# Substitutions in a nanobody directed at a Bacteroidota sorting domain protein

The target is a secretion system C-terminal sorting domain-containing protein from Bacteroidota.

Target sequence: MSLGNVKLSAHADLPSIGIVDLGPTFSINPNPVSGTFFYVNLNFTEAQYPEAVIVINDILGKVVFSYTIRKSDYATSQIRVDLSDVMLDKGIYFLQIKSGDATKTLKLAIR

Starting nanobody, numbered sequentially rather than by an antibody scheme: DVQLVESGGGLVQPGGSLRLSCAASESFFRYDNMAWYRQGPGEQRELVAVITFEGNTNYADSVKGRFTISRDNAKNMVYLLMSNLRPEDTAVYYCNRNRTEPWGQGTQVTVSS

All structures and changes in binding described here are computed predictions, not laboratory measurements.

## 1. R97S

In the starting nanobody, R97 of CDR3 lies against target Y67 and R70 and hydrogen-bonds to the backbone of target T68. With R97S, the design is predicted to bind more tightly and becomes the incumbent. Serine only grazes Y67 and R70, while binder T100 gains contact with R70. Separating two positive charges may outweigh the lost hydrogen bond, at least in this sequence background.

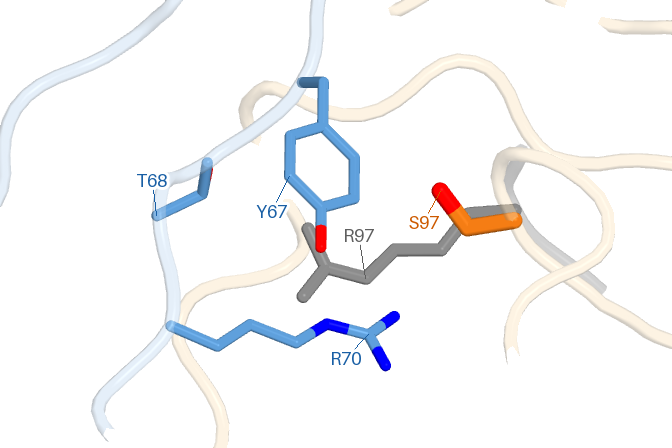
R97S, with the old side chain in gray, the new one in orange, and target Y67, T68 and R70 in blue. The close-ups each come from a single predicted structure, whose polar contacts are dashed; only those that persist from model to model count as bonds in the text.

## 2. N98D

N98D alters a CDR3 residue that rests on target F65 and Y67 and hydrogen-bonds to the target backbone at R80 and D82. Predicted binding is far weaker, and the incumbent stands. The variant cannot be placed reliably on the target, so its contacts are unknown. Aspartate keeps the shape of asparagine but exchanges a hydrogen-bond donor for a negative charge, probably a poor match for backbone carbonyls.

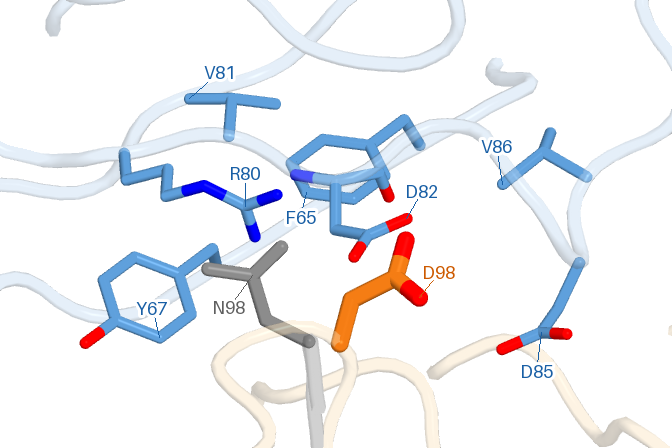
N98D laid onto the earlier design's pose, near target F65, Y67, R80 and D82.

## 3. Y31H

Y31H replaces a CDR1 tyrosine that touches target V53 and bonds through its backbone to target S66. The design is predicted to bind about as tightly as the incumbent, which is retained. Histidine keeps the backbone bond but loses V53. Gains elsewhere, including a salt bridge from binder D32 to target R70, may offset this and other losses.

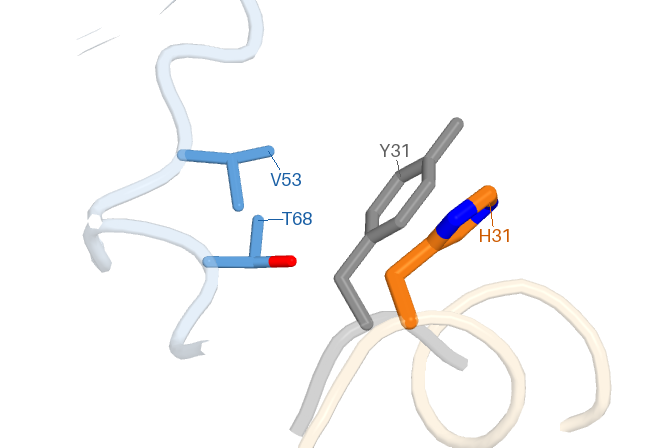
Y31H beside target V53 and T68.

## 4. N33T

N33 of CDR1 sits against target F65 and hydrogen-bonds to target S66, including a bond between the two backbones. N33T is predicted to bind far more tightly and is carried forward. Threonine preserves the F65 contact and backbone pairing while extending the hydrogen bonding with S66. Binder D32 also gains a salt bridge to target R70, and binder L47 reaches target M87. Because β-branched residues favor extended backbones, threonine plausibly steadies CDR1 alongside this target strand.

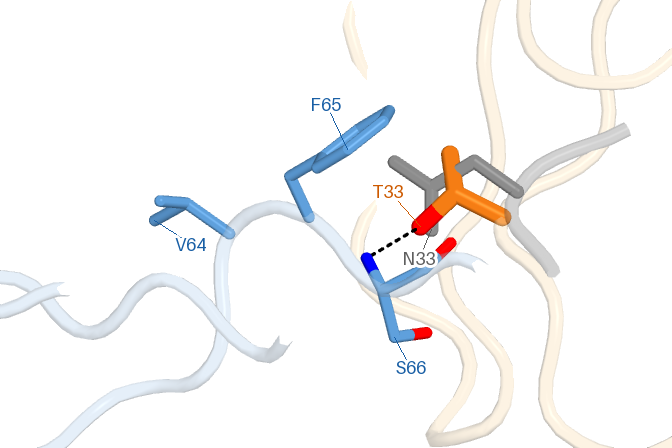
N33T beside target V64, F65 and S66.

## 5. S97R

S97R restores the original CDR3 arginine where serine only brushes target Y67 and R70. The result is far weaker predicted binding, so the incumbent keeps serine. Arginine again contacts both residues and bonds to the backbone of target T68. In this background, those contacts apparently fail to repay the cost of a positive charge near R70.

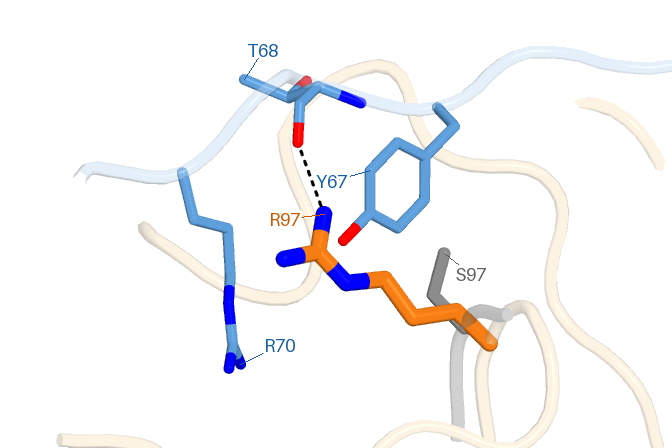
S97R with target Y67, T68 and R70.

## 6. E101S

E101S changes a CDR3 glutamate that has no persistent contact with the target. This design is predicted to bind far more weakly and is set aside. Serine makes only glancing contact with target R70, while binder D32 loses its packing against target T68 and binder N98 against target Y67. An indirect effect on the loops is possible, but the contacts of residue 101 do not explain the result.

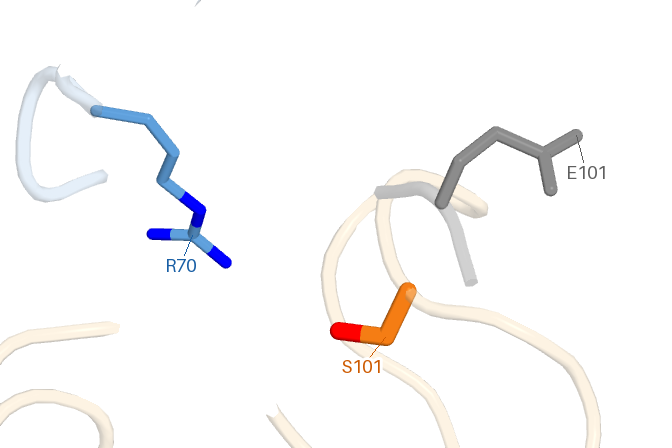
E101S near target R70.

## 7. F28N

F28 of CDR1 leans on target R70 and hydrogen-bonds to it through the binder backbone. F28N leaves predicted binding essentially unchanged, and the incumbent remains. Asparagine scarcely reaches R70, which suggests that the phenylalanine's contacts are dispensable here.

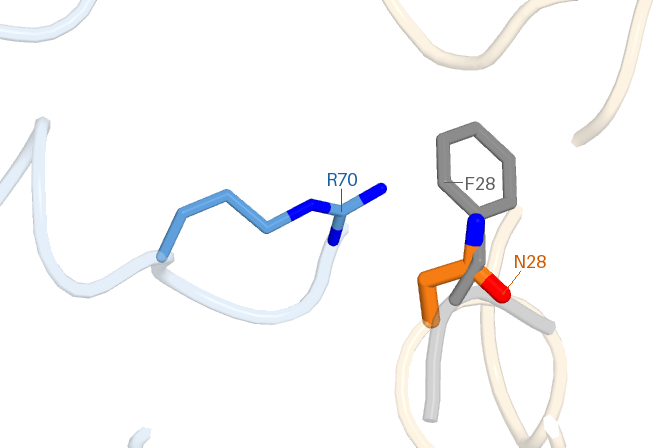
F28N near target R70.

## 8. T100N

T100N replaces a CDR3 threonine in marginal contact with target Y67 and R70. The design is predicted to bind more weakly and is not kept. Asparagine finds no lasting partner. Although binder E101 gains a salt bridge to target R70, binder D32 and N98 lose the same packing as in design 6, so a disturbed loop may be responsible.

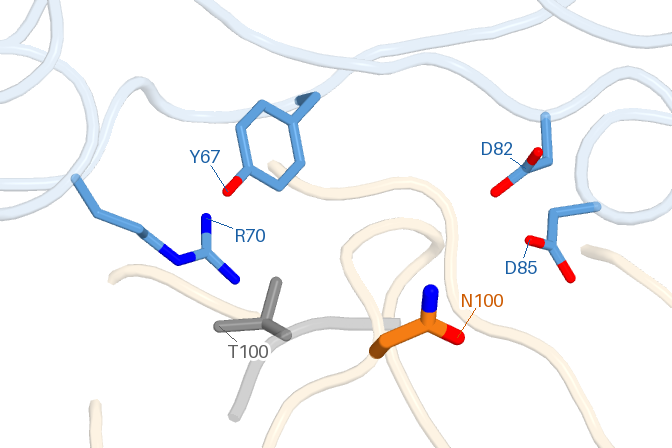
T100N with target Y67, R70, D82 and D85.

## 9. F28N and S97R

This design combines F28N, at the CDR1 residue resting on target R70, with S97R, at the CDR3 serine that grazes target Y67 and R70. It is predicted to bind more tightly, and both substitutions enter the incumbent. N28 has no stable target contact, and R97 resumes its earlier interactions, still close to the like charge of R70. Binder D1 now lies against R70 and hydrogen-bonds to target S72 and the backbone of target K71.

Separately, on the same incumbent, F28N is neutral and S97R strongly unfavorable, so the gain belongs to the pair. Removing the bulky ring may let the binder's N-terminus settle near R70 in an arrangement that accommodates arginine.

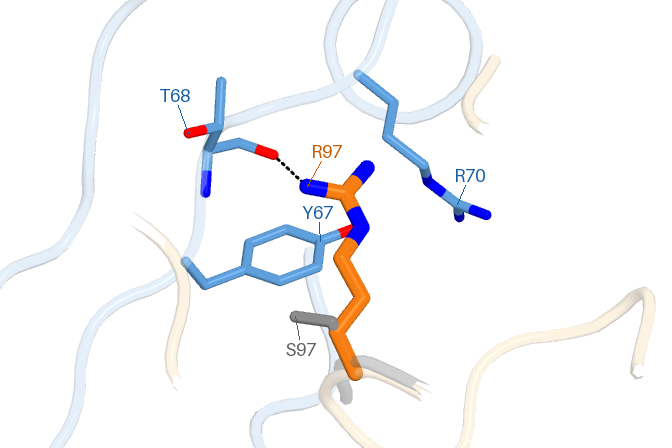
S97R, one of the paired substitutions, with target Y67, T68 and R70.

## 10. Y31L

In the incumbent, Y31 of CDR1 contacts target V53 and makes a backbone hydrogen bond to target S66. Weaker binding is predicted for Y31L, so tyrosine stays. Leucine retains the bond and loses V53, but histidine does the same without penalty in design 3. The position may prefer a flat, polar ring, although the two backgrounds differ.

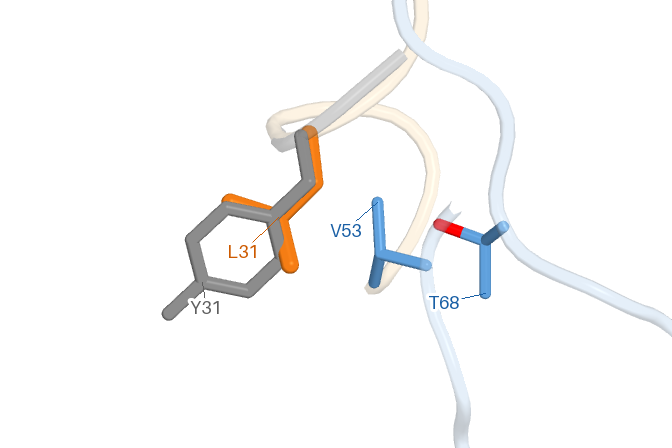
Y31L beside target V53 and T68.

## 11. D32G

D32G removes a CDR1 side chain that lies against target Y67 and T68 and hydrogen-bonds to both the backbone and side chain of T68. The design is predicted to bind far more weakly and is discarded. No dependable bound arrangement emerges. Glycine probably costs both the polar attachment to T68 and some rigidity beside binder T33.

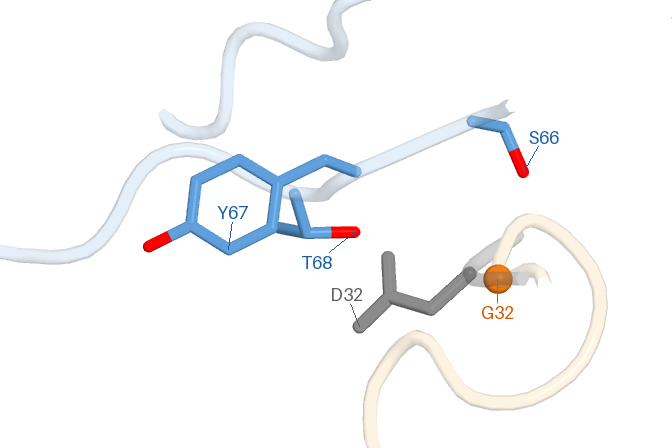
D32G with target S66, Y67 and T68.

## 12. N98A

N98A shortens the CDR3 asparagine that touches target F65 and Y67 and bonds to the backbone of target R80 and D82. Predicted binding weakens sharply, leaving the incumbent in place. Alanine keeps only the F65 contact. The amide's hydrogen bonds therefore seem important, and modest packing gains elsewhere do not replace them.

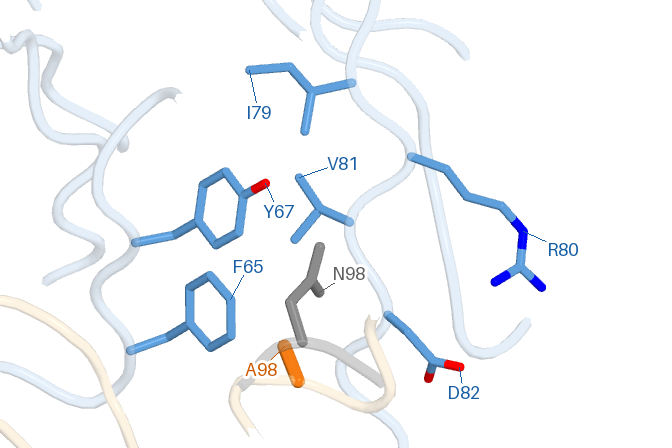
N98A among target F65, Y67, R80 and D82.

## 13. N98P

N98P puts proline at the same CDR3 site, between the target's aromatic pair and its R80 and D82 backbone. This design is also predicted to bind far more weakly, and asparagine is retained. Proline merely skims target D85, and binder D1 loses its contacts with target R70, K71 and S72. Proline cannot donate a hydrogen bond, and its ring may also distort the loop.

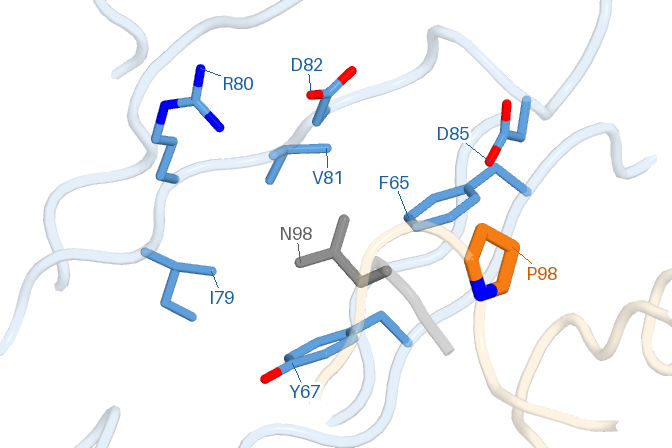
N98P among target F65, Y67, R80, D82 and D85.

## 14. N56W and R97E

N56W enlarges a CDR2 residue touching target K62, while R97E reverses the charge of the CDR3 residue contacting target Y67, T68 and R70. Together they give far weaker predicted binding, and neither is kept. Tryptophan contacts target K62 and V64, and glutamate keeps Y67 and forms a salt bridge with R70. However, residue 97 loses its bond to T68, binder Y31 its bond to target S66, and binder D1 its bonds to target K71 and S72. The local gains may come at the expense of the wider fit, though neither substitution can be blamed alone.

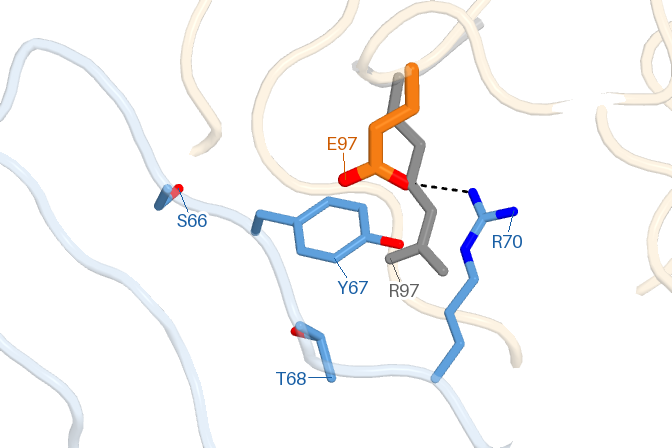
R97E with target S66, Y67, T68 and R70.

## 15. F53M and Y59D

F53M and Y59D both fall in CDR2, where F53 only brushes target S66 and Y59 has no consistent target contact. The design is predicted to bind more tightly and becomes the incumbent. Methionine settles against target V63 and S66, while D59 remains without a steady partner. A flexible hydrophobic chain may fit this surface better than a rigid ring, but its contribution cannot be separated from that of Y59D.

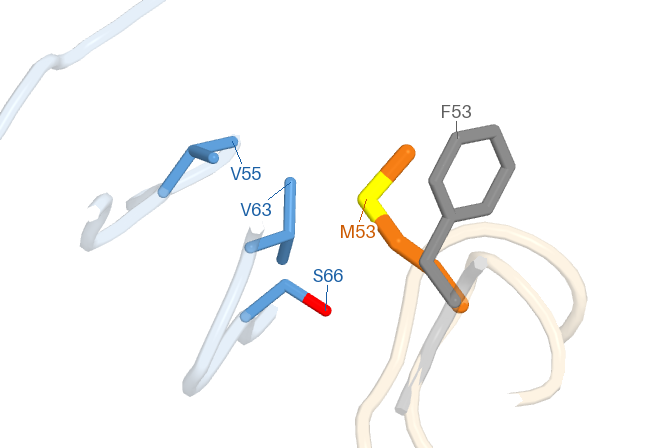
F53M with target V55, V63 and S66.

## 16. D32Y and T52S

D32Y replaces the CDR1 aspartate hydrogen-bonded to target T68, and T52S trims a CDR2 residue that lightly touches target V63 and V64. Far weaker binding is predicted, and both are dropped. Tyrosine lies against target Y67 and T68 and keeps the bond to the T68 backbone, but loses the one to its hydroxyl. Serine just reaches V63. Loss of the aspartate is a plausible cause, given D32G, although T52S may contribute.

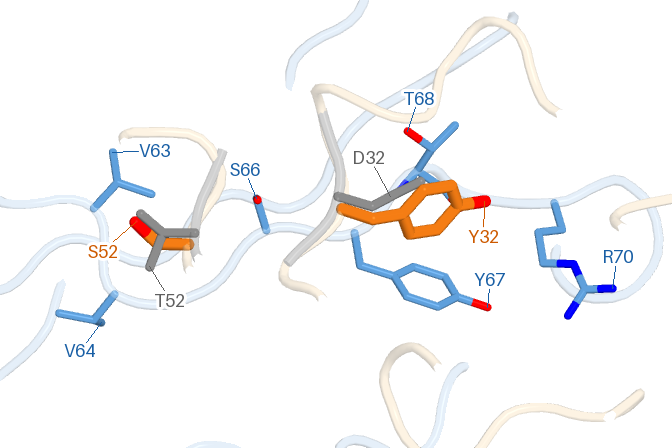
D32Y and T52S with target V63, V64, Y67 and T68.

## 17. E54Q and E101S

E54Q neutralizes a CDR2 residue resting on target V63, and E101S a CDR3 residue grazing target R70. Predicted binding is about the same, so the incumbent is unchanged. Glutamine adds a hydrogen bond to the V63 backbone, serine stays at the edge of R70, and binder D1 gains a salt bridge to R70. The contrast with design 6 could reflect either compensation by E54Q or the altered background.

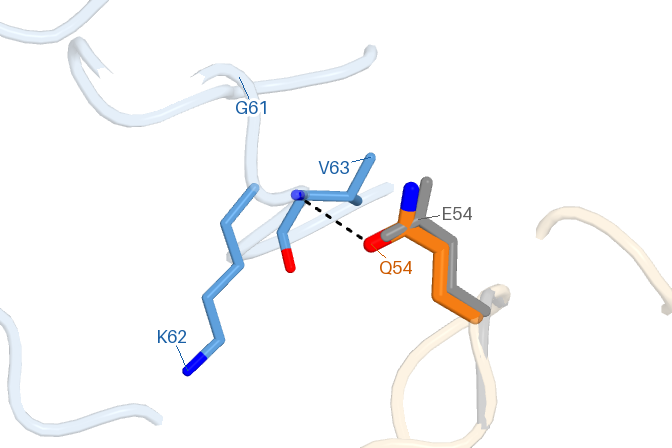
E54Q beside target G61, K62 and V63.

## The final design

Design 15 is the best overall and is predicted to bind far more tightly than the starting nanobody, with a confidently modelled interface. It carries F28N, N33T, F53M and Y59D, with position 97 returned to arginine.

Final sequence: DVQLVESGGGLVQPGGSLRLSCAASESNFRYDTMAWYRQGPGEQRELVAVITMEGNTNDADSVKGRFTISRDNAKNMVYLLMSNLRPEDTAVYYCNRNRTEPWGQGTQVTVSS

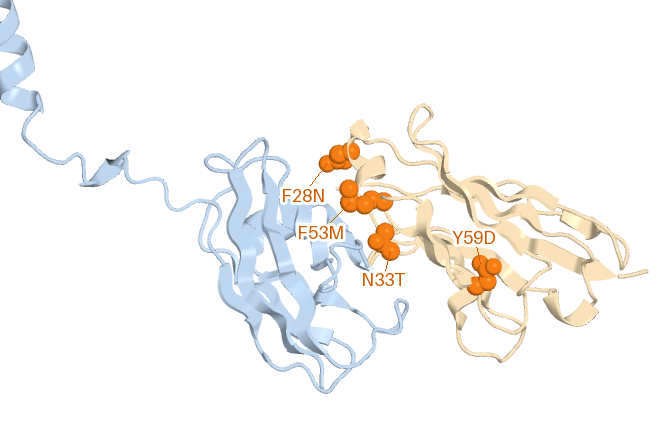
The final complex, with the target in pale blue, the binder in pale orange and the side chains that differ from the start as orange spheres.

## What the target wants from a binder

The predictions favor a binder that pairs with the target strand from F65 to T68 and also reaches the target backbone at R80 and D82. Three short polar binder residues appear central. T33 pairs with target S66 and gives the only large gain from a single substitution, D32 hydrogen-bonds to target T68, and N98 offers a neutral amide to the R80 and D82 backbone. Aspartate, alanine and proline at binder position 98 are strongly disfavored, as are glycine and possibly tyrosine at 32.

Around this core, the favored design holds target D85 with a hydrogen bond from binder Y37, packing from binder L47 and a salt bridge from binder R99, although none of these is varied. Binder M53 and E54 cover target V63, where a flexible hydrophobic residue at 53 appears suitable. At binder position 31, tyrosine or histidine seems preferable to leucine, and at 100 threonine is preferred to asparagine.

Near target R70, the predictions support no simple charge rule. Binder R97 helps or harms depending on residue 28, and a design that adds a salt bridge to R70 can still be predicted to bind more weakly. Substitutions at binder positions 28, 97 and 101 are therefore best judged in combination, with the hydrogen bonds to the target's strands preserved.